Substitutions in a minibinder against a Thiolapillus ankyrin repeat protein

The target is an ankyrin repeat domain-containing protein from Thiolapillus sp., possibly just one domain of it: MNELKKLFEQAVVGTLPPDFDQWPLADDEGVSVAHVAAYYGRLPQDFDQWDMSNVYGRSVAHWAASRGHLPPDFDQWEITGAPGWTVAHEAAQNGNLPPEFDRWNLKDSSGWSVRNIYDLRNKNADKMKRK

The starting design is an 83-residue minibinder: SYLRRFRAAFEKYAPRLGGDDRAEAALEFYIFYVTTWREIAEAISLAPDPETKRRLRRDIERLLRIYREFVEQGKRVQRRARQ

Modelled complex:
């Protein structure tokens, strides 16, 4: 409650202690300290709990991917979250794939490749100026 | 409501499942499904009261059922086109 809210605020601004390890600590919706830190780009370089999900099936990696905050060496593109997208599909829809991305044939739970998402987004670029 | 907009999208895209652009229509609706799912999940996080949270959780479950209906309709249309 107050303690978790304080930790979330520290995750937002990047002031969690250097040895902090309570990443899975979460609210009633399953939003963890790690999710918040991922969203704001505050995860430490050695963070590795990317596949933790909230109650709606969205992983820490999905939250980072949506905001463009995945680290440069991130390679767990195939992590899949509800309702069926991989982290790579999430990044593609939000325009956050790195320049060297090469997993274009990776398919989500519905059989759509990352290239399918990417190409449709580019076709609709003016329509997609807002989220 | 989220479900009203999603049902309207269903009615927009479903007729195209029998046509030449059916793959694009299917992908457009799928993206709308995933993004609507995300919007509802975020709204649950922001809801001030348990009753609103419960209503929105039911909306996610209904969203999934509507999406499955769309997929199944596409399969039926393709089977009939082959006969």

The site combines target helices with loops bearing Tyr56, Pro83, Trp85 and Trp112. The binder lays its second helix across them, from Glu24 beside target Lys123 to Ile44 on target Tyr56, while its third helix offers Lys53 and Arg57 to target Glu29.

All structures and binding outcomes here come from computer modelling, not from experiment. Each step makes substitutions in the parent, the best design so far, and is compared with it.

Q: How does L27N affect the predicted favourability of binding?

A: It falls sharply. In the parent, binder Leu27 rests against target Trp112, Asn116 and Leu120; with asparagine, the complex cannot be modelled reliably. A small polar amide is probably a poor replacement on this largely greasy patch. The parent stays.

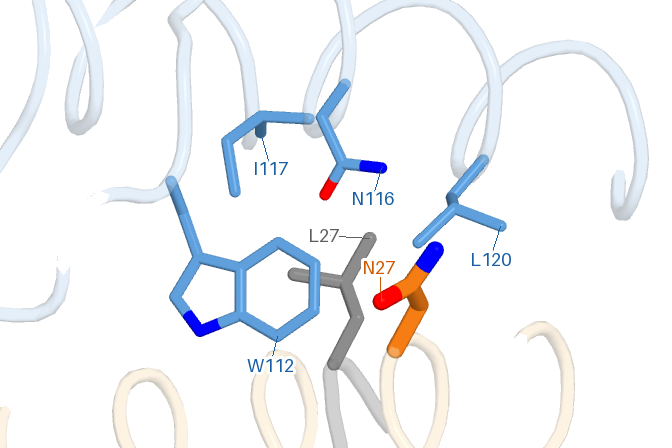
L27N beside target Trp112, Asn116 and Leu120, with the old side chain gray, the new one orange and target residues blue. Dashes in these pictures mark polar contacts in a single prediction; the discussion ignores those that don't recur across predictions.

Q: Is predicted binding stronger or weaker with L27W+Y67F?

A: Much weaker, and the binder's placement becomes uncertain. Tryptophan may be too bulky for the space Leu27 fills. However, binder Tyr67, on the third helix and just grazing target Ser110, loses its hydroxyl at the same time, so neither substitution can be singled out.

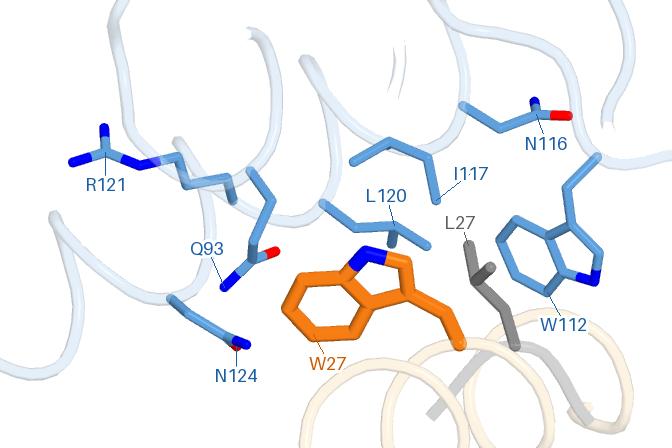
L27W among target Trp112, Asn116, Ile117 and Leu120.

Q: How is modelled binding affected by I31P+R38K?

A: Very negatively, with no dependable arrangement of the two chains. In the parent, binder Ile31 touches target Ile117, and binder Arg38 forms a salt bridge with target Glu90 while lying near the like-charged Arg58. Lysine keeps the charge but has less reach, and proline tends to break helices. Either could contribute.

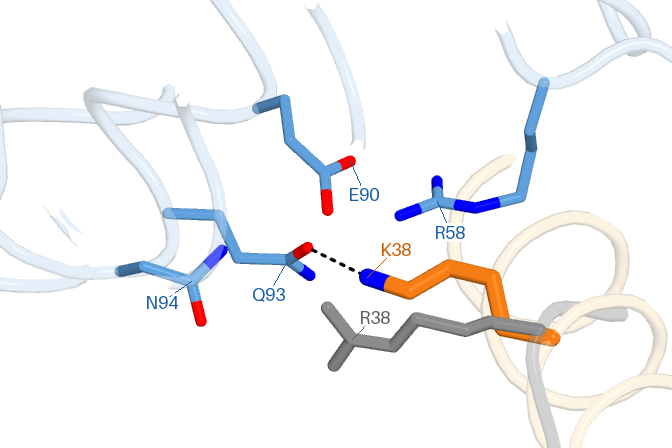
R38K near target Arg58 and Glu90.

Q: Is I31S+Y67Q expected to improve, impair or maintain binding?

A: It likely impairs it, and again the binding geometry is unresolved. Serine removes most of the hydrocarbon that binder Ile31 sets against target Ile117, and glutamine removes the ring at binder position 67. Lost hydrophobic packing is a plausible cause, though the two effects cannot be separated.

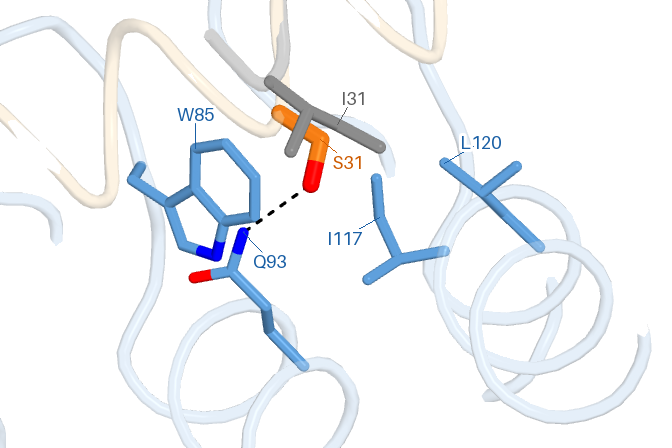
I31S with target Trp85, Gln93, Ile117 and Leu120.

Q: Would the A23R+Y30H variant be predicted to bind less well than the parent?

A: No, it is predicted to bind better. Binder Ala23 hardly reaches target Trp112, whereas the long arginine lies against it. Binder His30 keeps the tyrosine's hydrogen bonds to target Trp85 and Asp108 and its packing on Trp112, though the smaller ring no longer packs against Trp85, Asp108 or Ser110. Binder Arg57 also gains a hydrogen bond to target Tyr56. The credit belongs to the pair, and both are carried forward.

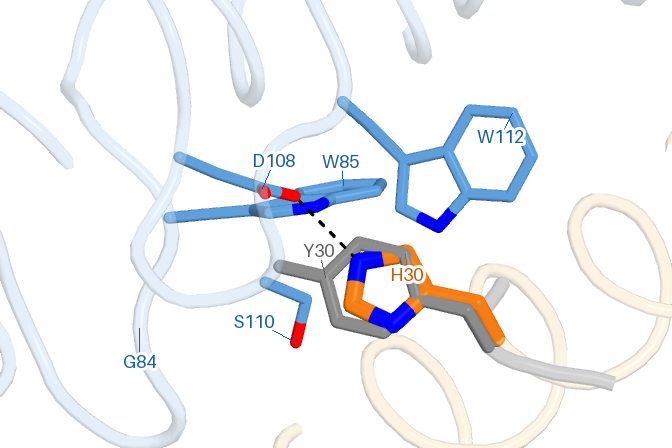
Y30H with target Trp85, Asp108, Ser110 and Trp112.

Q: What does W37L do to the computed favourability of binding?

A: It lowers it greatly. Binder Trp37 covers target Ala82 and Pro83, while leucine finds no lasting partner, and binder Tyr33 also comes off Pro83. A few contacts appear further along the helix, but they apparently cannot replace a broad aromatic face against this loop. Trp37 stays.

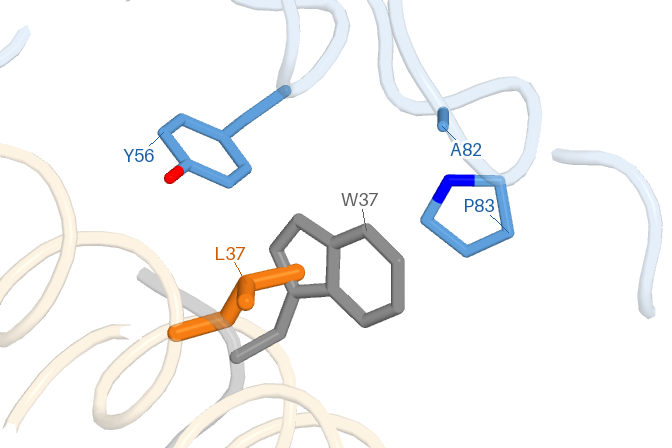
W37L near target Tyr56, Ala82 and Pro83.

Q: Which word fits the predicted binding of E42D, stronger or weaker?

A: Stronger. Binder Glu42 has no consistent contact with the target. Aspartate, one carbon shorter, forms a salt bridge with target Arg58 and both hydrogen-bonds to and packs against target Trp63. Nearby, binder Ser45 meets Trp63 and binder Leu46 meets target Tyr39. The shorter chain seems to hold the same charge in a more useful place. Asp42 joins the parent.

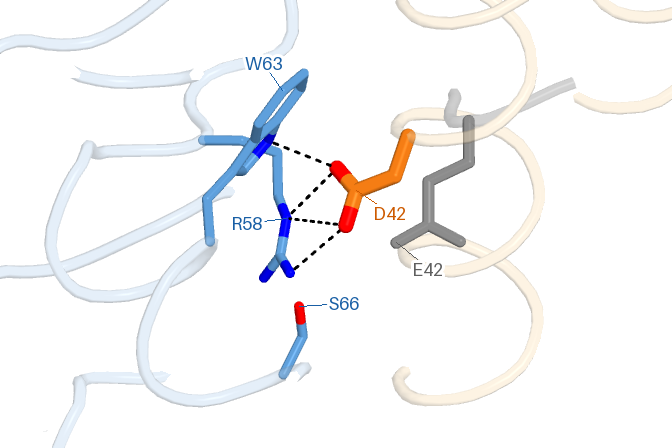
E42D beside target Arg58, Trp63 and Ser66.

Q: How does predicted binding respond to R57K?

A: It doesn't, really. Lysine at binder position 57 keeps the salt bridge to target Glu29. The hydrogen bond to target Tyr56 goes, as does the one between binder His30 and target Trp85, so neither looks essential. A positive charge seems sufficient here, but without a gain the parent keeps Arg57.

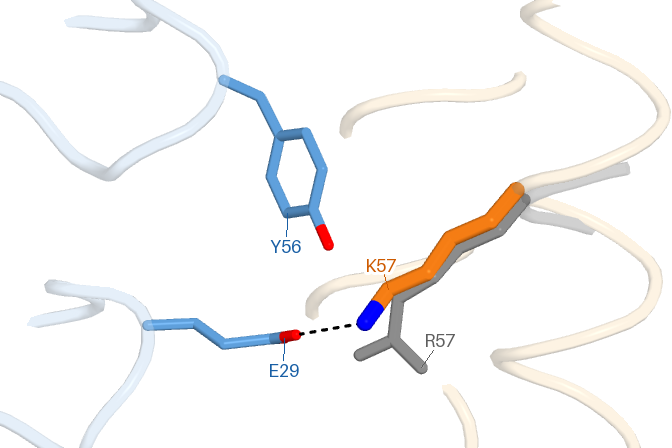
R57K with target Glu29 and Tyr56.

Q: What is the estimate for L27M+A41L: binding improved, impaired or maintained?

A: Likely much impaired. Binder Met27 touches the same target residues as leucine, while binder position 41 trades alanine's contact with target Tyr56 for leucine's with Arg58. Binder Glu24 leaves target Leu120, and binder Ile31 moves from target Trp85 toward Leu120. The extra bulk at 41 may shift the helix, but methionine could share the blame.

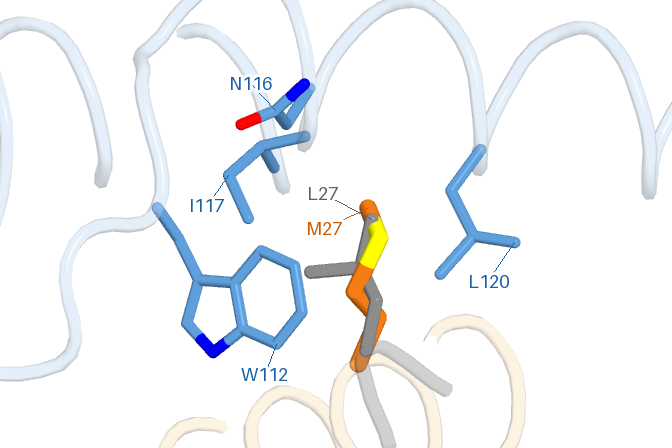
L27M against target Trp112, Asn116 and Leu120.

Q: Is H30F+A41E expected to bind less well than the parent?

A: Yes, far less well. Binder Phe30 packs against target Trp85, Asp108 and Trp112 but cannot make histidine's hydrogen bonds. Binder Glu41 keeps alanine's contact with target Tyr56 and adds a salt bridge to Arg58 and a hydrogen bond to Asn54. Leaving Asp108 without its partner, or crowding position 41, may outweigh these additions.

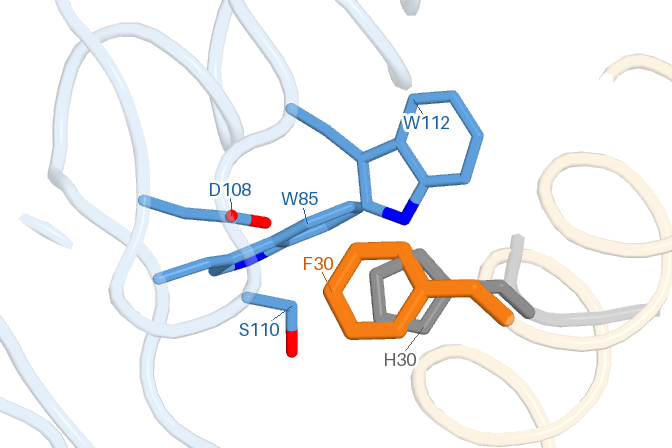
H30F with target Trp85, Asp108 and Trp112.

Q: Which way does T35M+K53F move the predicted favourability of binding?

A: Steeply down. Binder Met35 touches target Trp85, as threonine does. Binder Phe53 reaches target Tyr56 but gives up lysine's salt bridge to Glu29, and binder Arg57 loses its bridge too. Binder Ser45 and Leu46 also slip off target Trp63 and Tyr39, respectively. The lost charge pairing is a reasonable suspect, although neither substitution is tested alone.

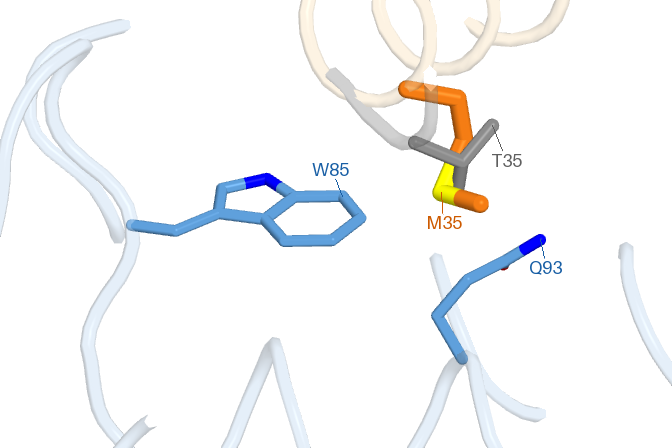
T35M near target Trp85 and Gln93.

Q: Does the modelled binding of D42S come out stronger or weaker?

A: Far weaker. Serine at binder position 42 keeps none of aspartate's contacts with target Arg58 and Trp63, and binder Leu46 loses target Tyr39. Glutamate has the charge and serine is short, yet neither engages, which suggests that this spot needs both properties together.

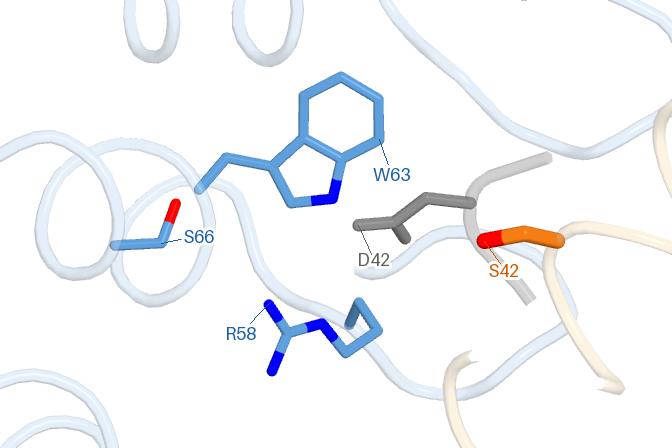
D42S beside target Arg58 and Trp63.

Q: What effect does I31F have on predicted binding?

A: A strongly negative one. In this parent, binder Ile31 nestles among target Trp85, Gln93 and Ile117. Phenylalanine keeps the latter two and reaches Leu120 and Arg121, but leaves Trp85. Binder Thr35 loses Trp85 as well, while gaining a hydrogen bond to Gln93. The large ring probably fits this hollow poorly.

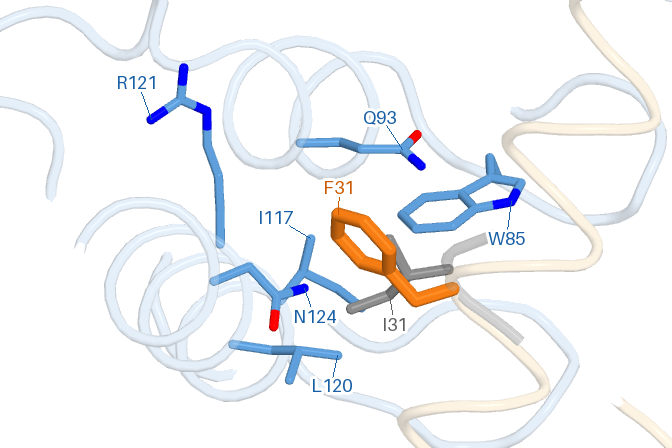
I31F among target Trp85, Gln93, Ile117, Leu120 and Arg121.

Q: Should we expect I31N+I44V to improve, impair or maintain binding?

A: It likely impairs it. Binder Asn31 hydrogen-bonds to target Gln93 and touches Leu120, but gives up isoleucine's packing on Trp85 and Ile117. Binder Leu27 and Glu24 lose Leu120, though binder Glu28 gains a salt bridge to target Lys123. Binder Val44 still meets target Tyr56, so the contacts point toward position 31 without proving it responsible.

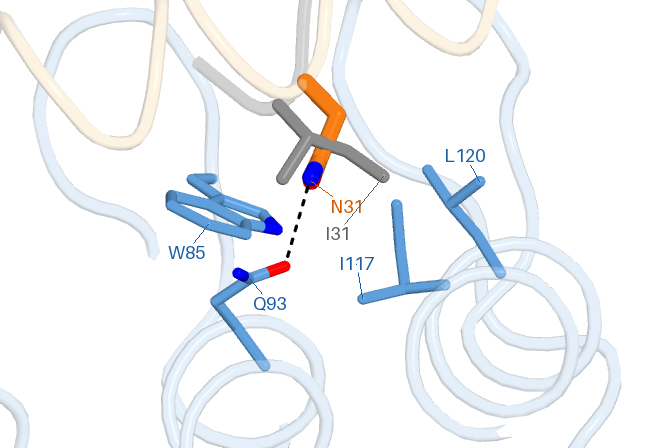
I31N with target Trp85, Gln93, Ile117 and Leu120.

Q: Would E24F+L46M be predicted to bind less well than the parent?

A: Yes, by a wide margin. Binder Phe24 lies against target Leu120 and Lys123 but cannot form glutamate's salt bridge to that lysine. Binder Met46 does not hold leucine's contacts with target Tyr39 and Trp63. Both ends of the helix's binding face give something up, and either loss could matter.

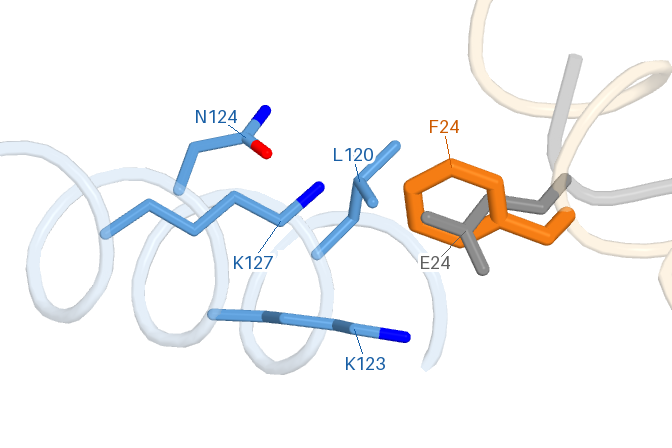
E24F near target Leu120 and Lys123.

Q: How does the computed favourability of binding change with I31L?

A: It drops a long way. Leucine at binder position 31 touches target Ile117 and Leu120 but loses Trp85 and Gln93. The two side chains are isomers, so shape is the likely issue: isoleucine branches next to the backbone, leucine one carbon further out. Phenylalanine and asparagine also miss Trp85.

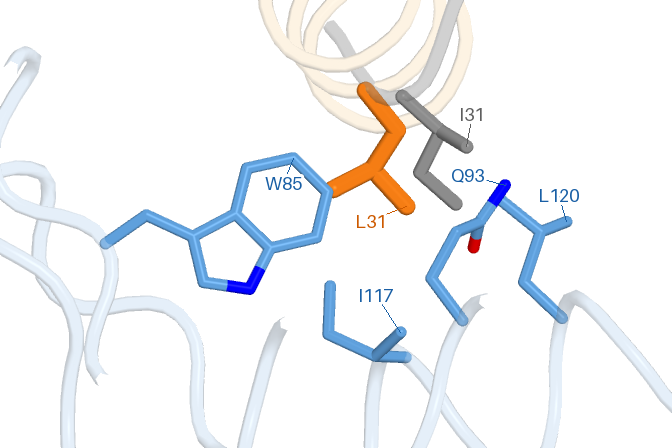
I31L among target Trp85, Gln93, Ile117 and Leu120.

Q: Stronger or weaker: how is the E28K variant predicted to bind?

A: Weaker. Both side chains at binder position 28 lean on target Leu120, but lysine brings a positive charge close to target Lys127. Repulsion is the simplest explanation, and the parent keeps its glutamate.

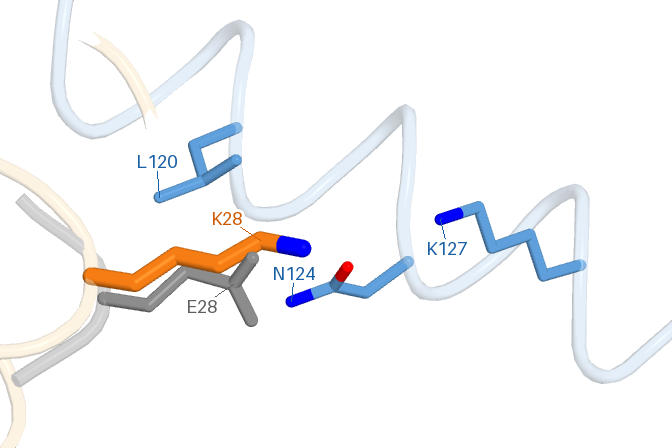
E28K with target Leu120, Asn124 and Lys127.

Q: How does L46Y affect binding in the model?

A: Very negatively. Binder Leu46 sits against target Tyr39 and Trp63, whereas tyrosine settles on neither. The salt bridge from binder Asp42 to target Arg58 disappears too. Methionine also fails to engage here, suggesting that longer side chains do not seat as leucine does.

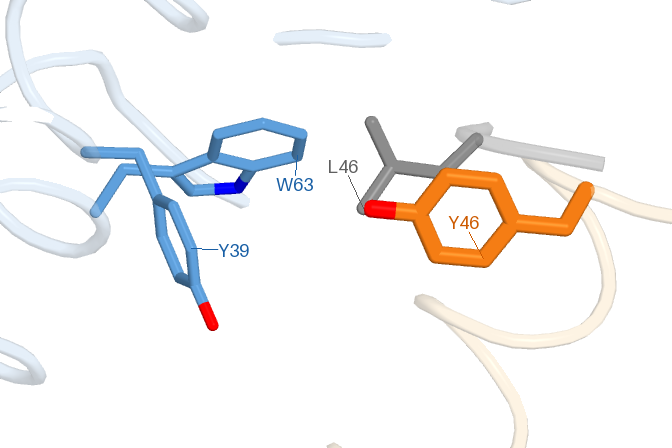
L46Y beside target Tyr39 and Trp63.

Q: Is V34H estimated to improve, impair or maintain binding?

A: It likely improves it. Binder Val34 touches target Pro83 and Trp85; histidine keeps both and adds Gly84 between them. Its flat ring may cover the loop more fully. The gain comes despite the loss of binder His30's hydrogen bond to Trp85 and binder Arg38's packing on target Glu90, whose salt bridge survives. His34 is carried forward.

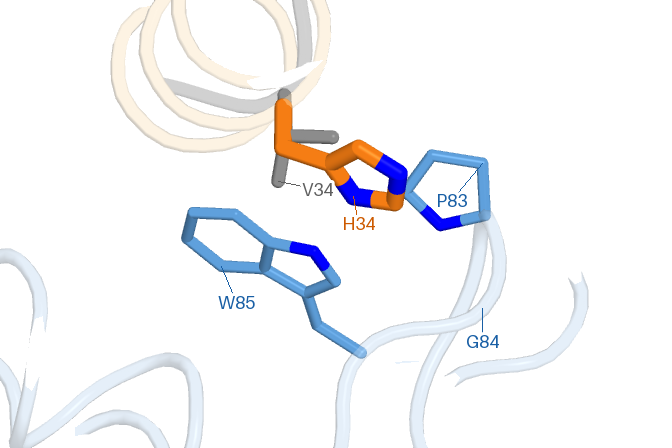
V34H against target Pro83, Gly84 and Trp85.

The best design overall carries A23R+Y30H+V34H+E42D. It has a confidently modelled interface and is predicted to bind far better than the start: SYLRRFRAAFEKYAPRLGGDDRREAALEFHIFYHTTWREIADAISLAPDPETKRRLRRDIERLLRIYREFVEQGKRVQRRARQ

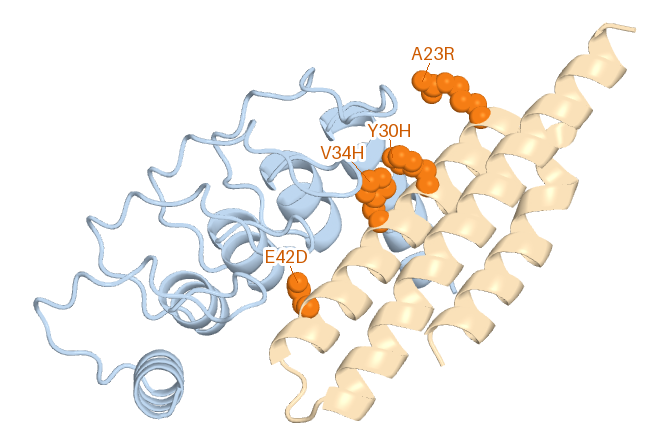
The whole final complex, with the target pale blue, the binder pale orange and side chains that differ from the start as orange spheres.

For this target, the predictions favor a helix with closely fitted side chains along its length. The binder's hydrophobic anchors are Leu27 on target Trp112 and Leu120, Ile31 between target Trp85 and Ile117, and Leu46 on target Tyr39. The target loop from Ala82 to Trp85 suits rings, namely binder Trp37 and His34. Binder Arg23 and His30 are favored as a pair around target Trp112, with His30 hydrogen-bonding to Asp108.

The predictions also favor matched charges. The clearest case is a short acid at binder position 42, facing target Arg58 and Trp63. The best design keeps acids at 24 and 28 near target Lys123 and Lys127, Arg38 opposite target Glu90, and positive charges at 53 and 57 for target Glu29, with lysine about as good as arginine at 57.

They disfavor asparagine at binder position 27, lysine at 28, leucine or phenylalanine at 31, leucine at 37, serine at 42 and tyrosine at 46. Enlarging Ala41 also looks risky, though the evidence comes only from paired substitutions. At the anchors, shape appears to matter as much as hydrophobicity.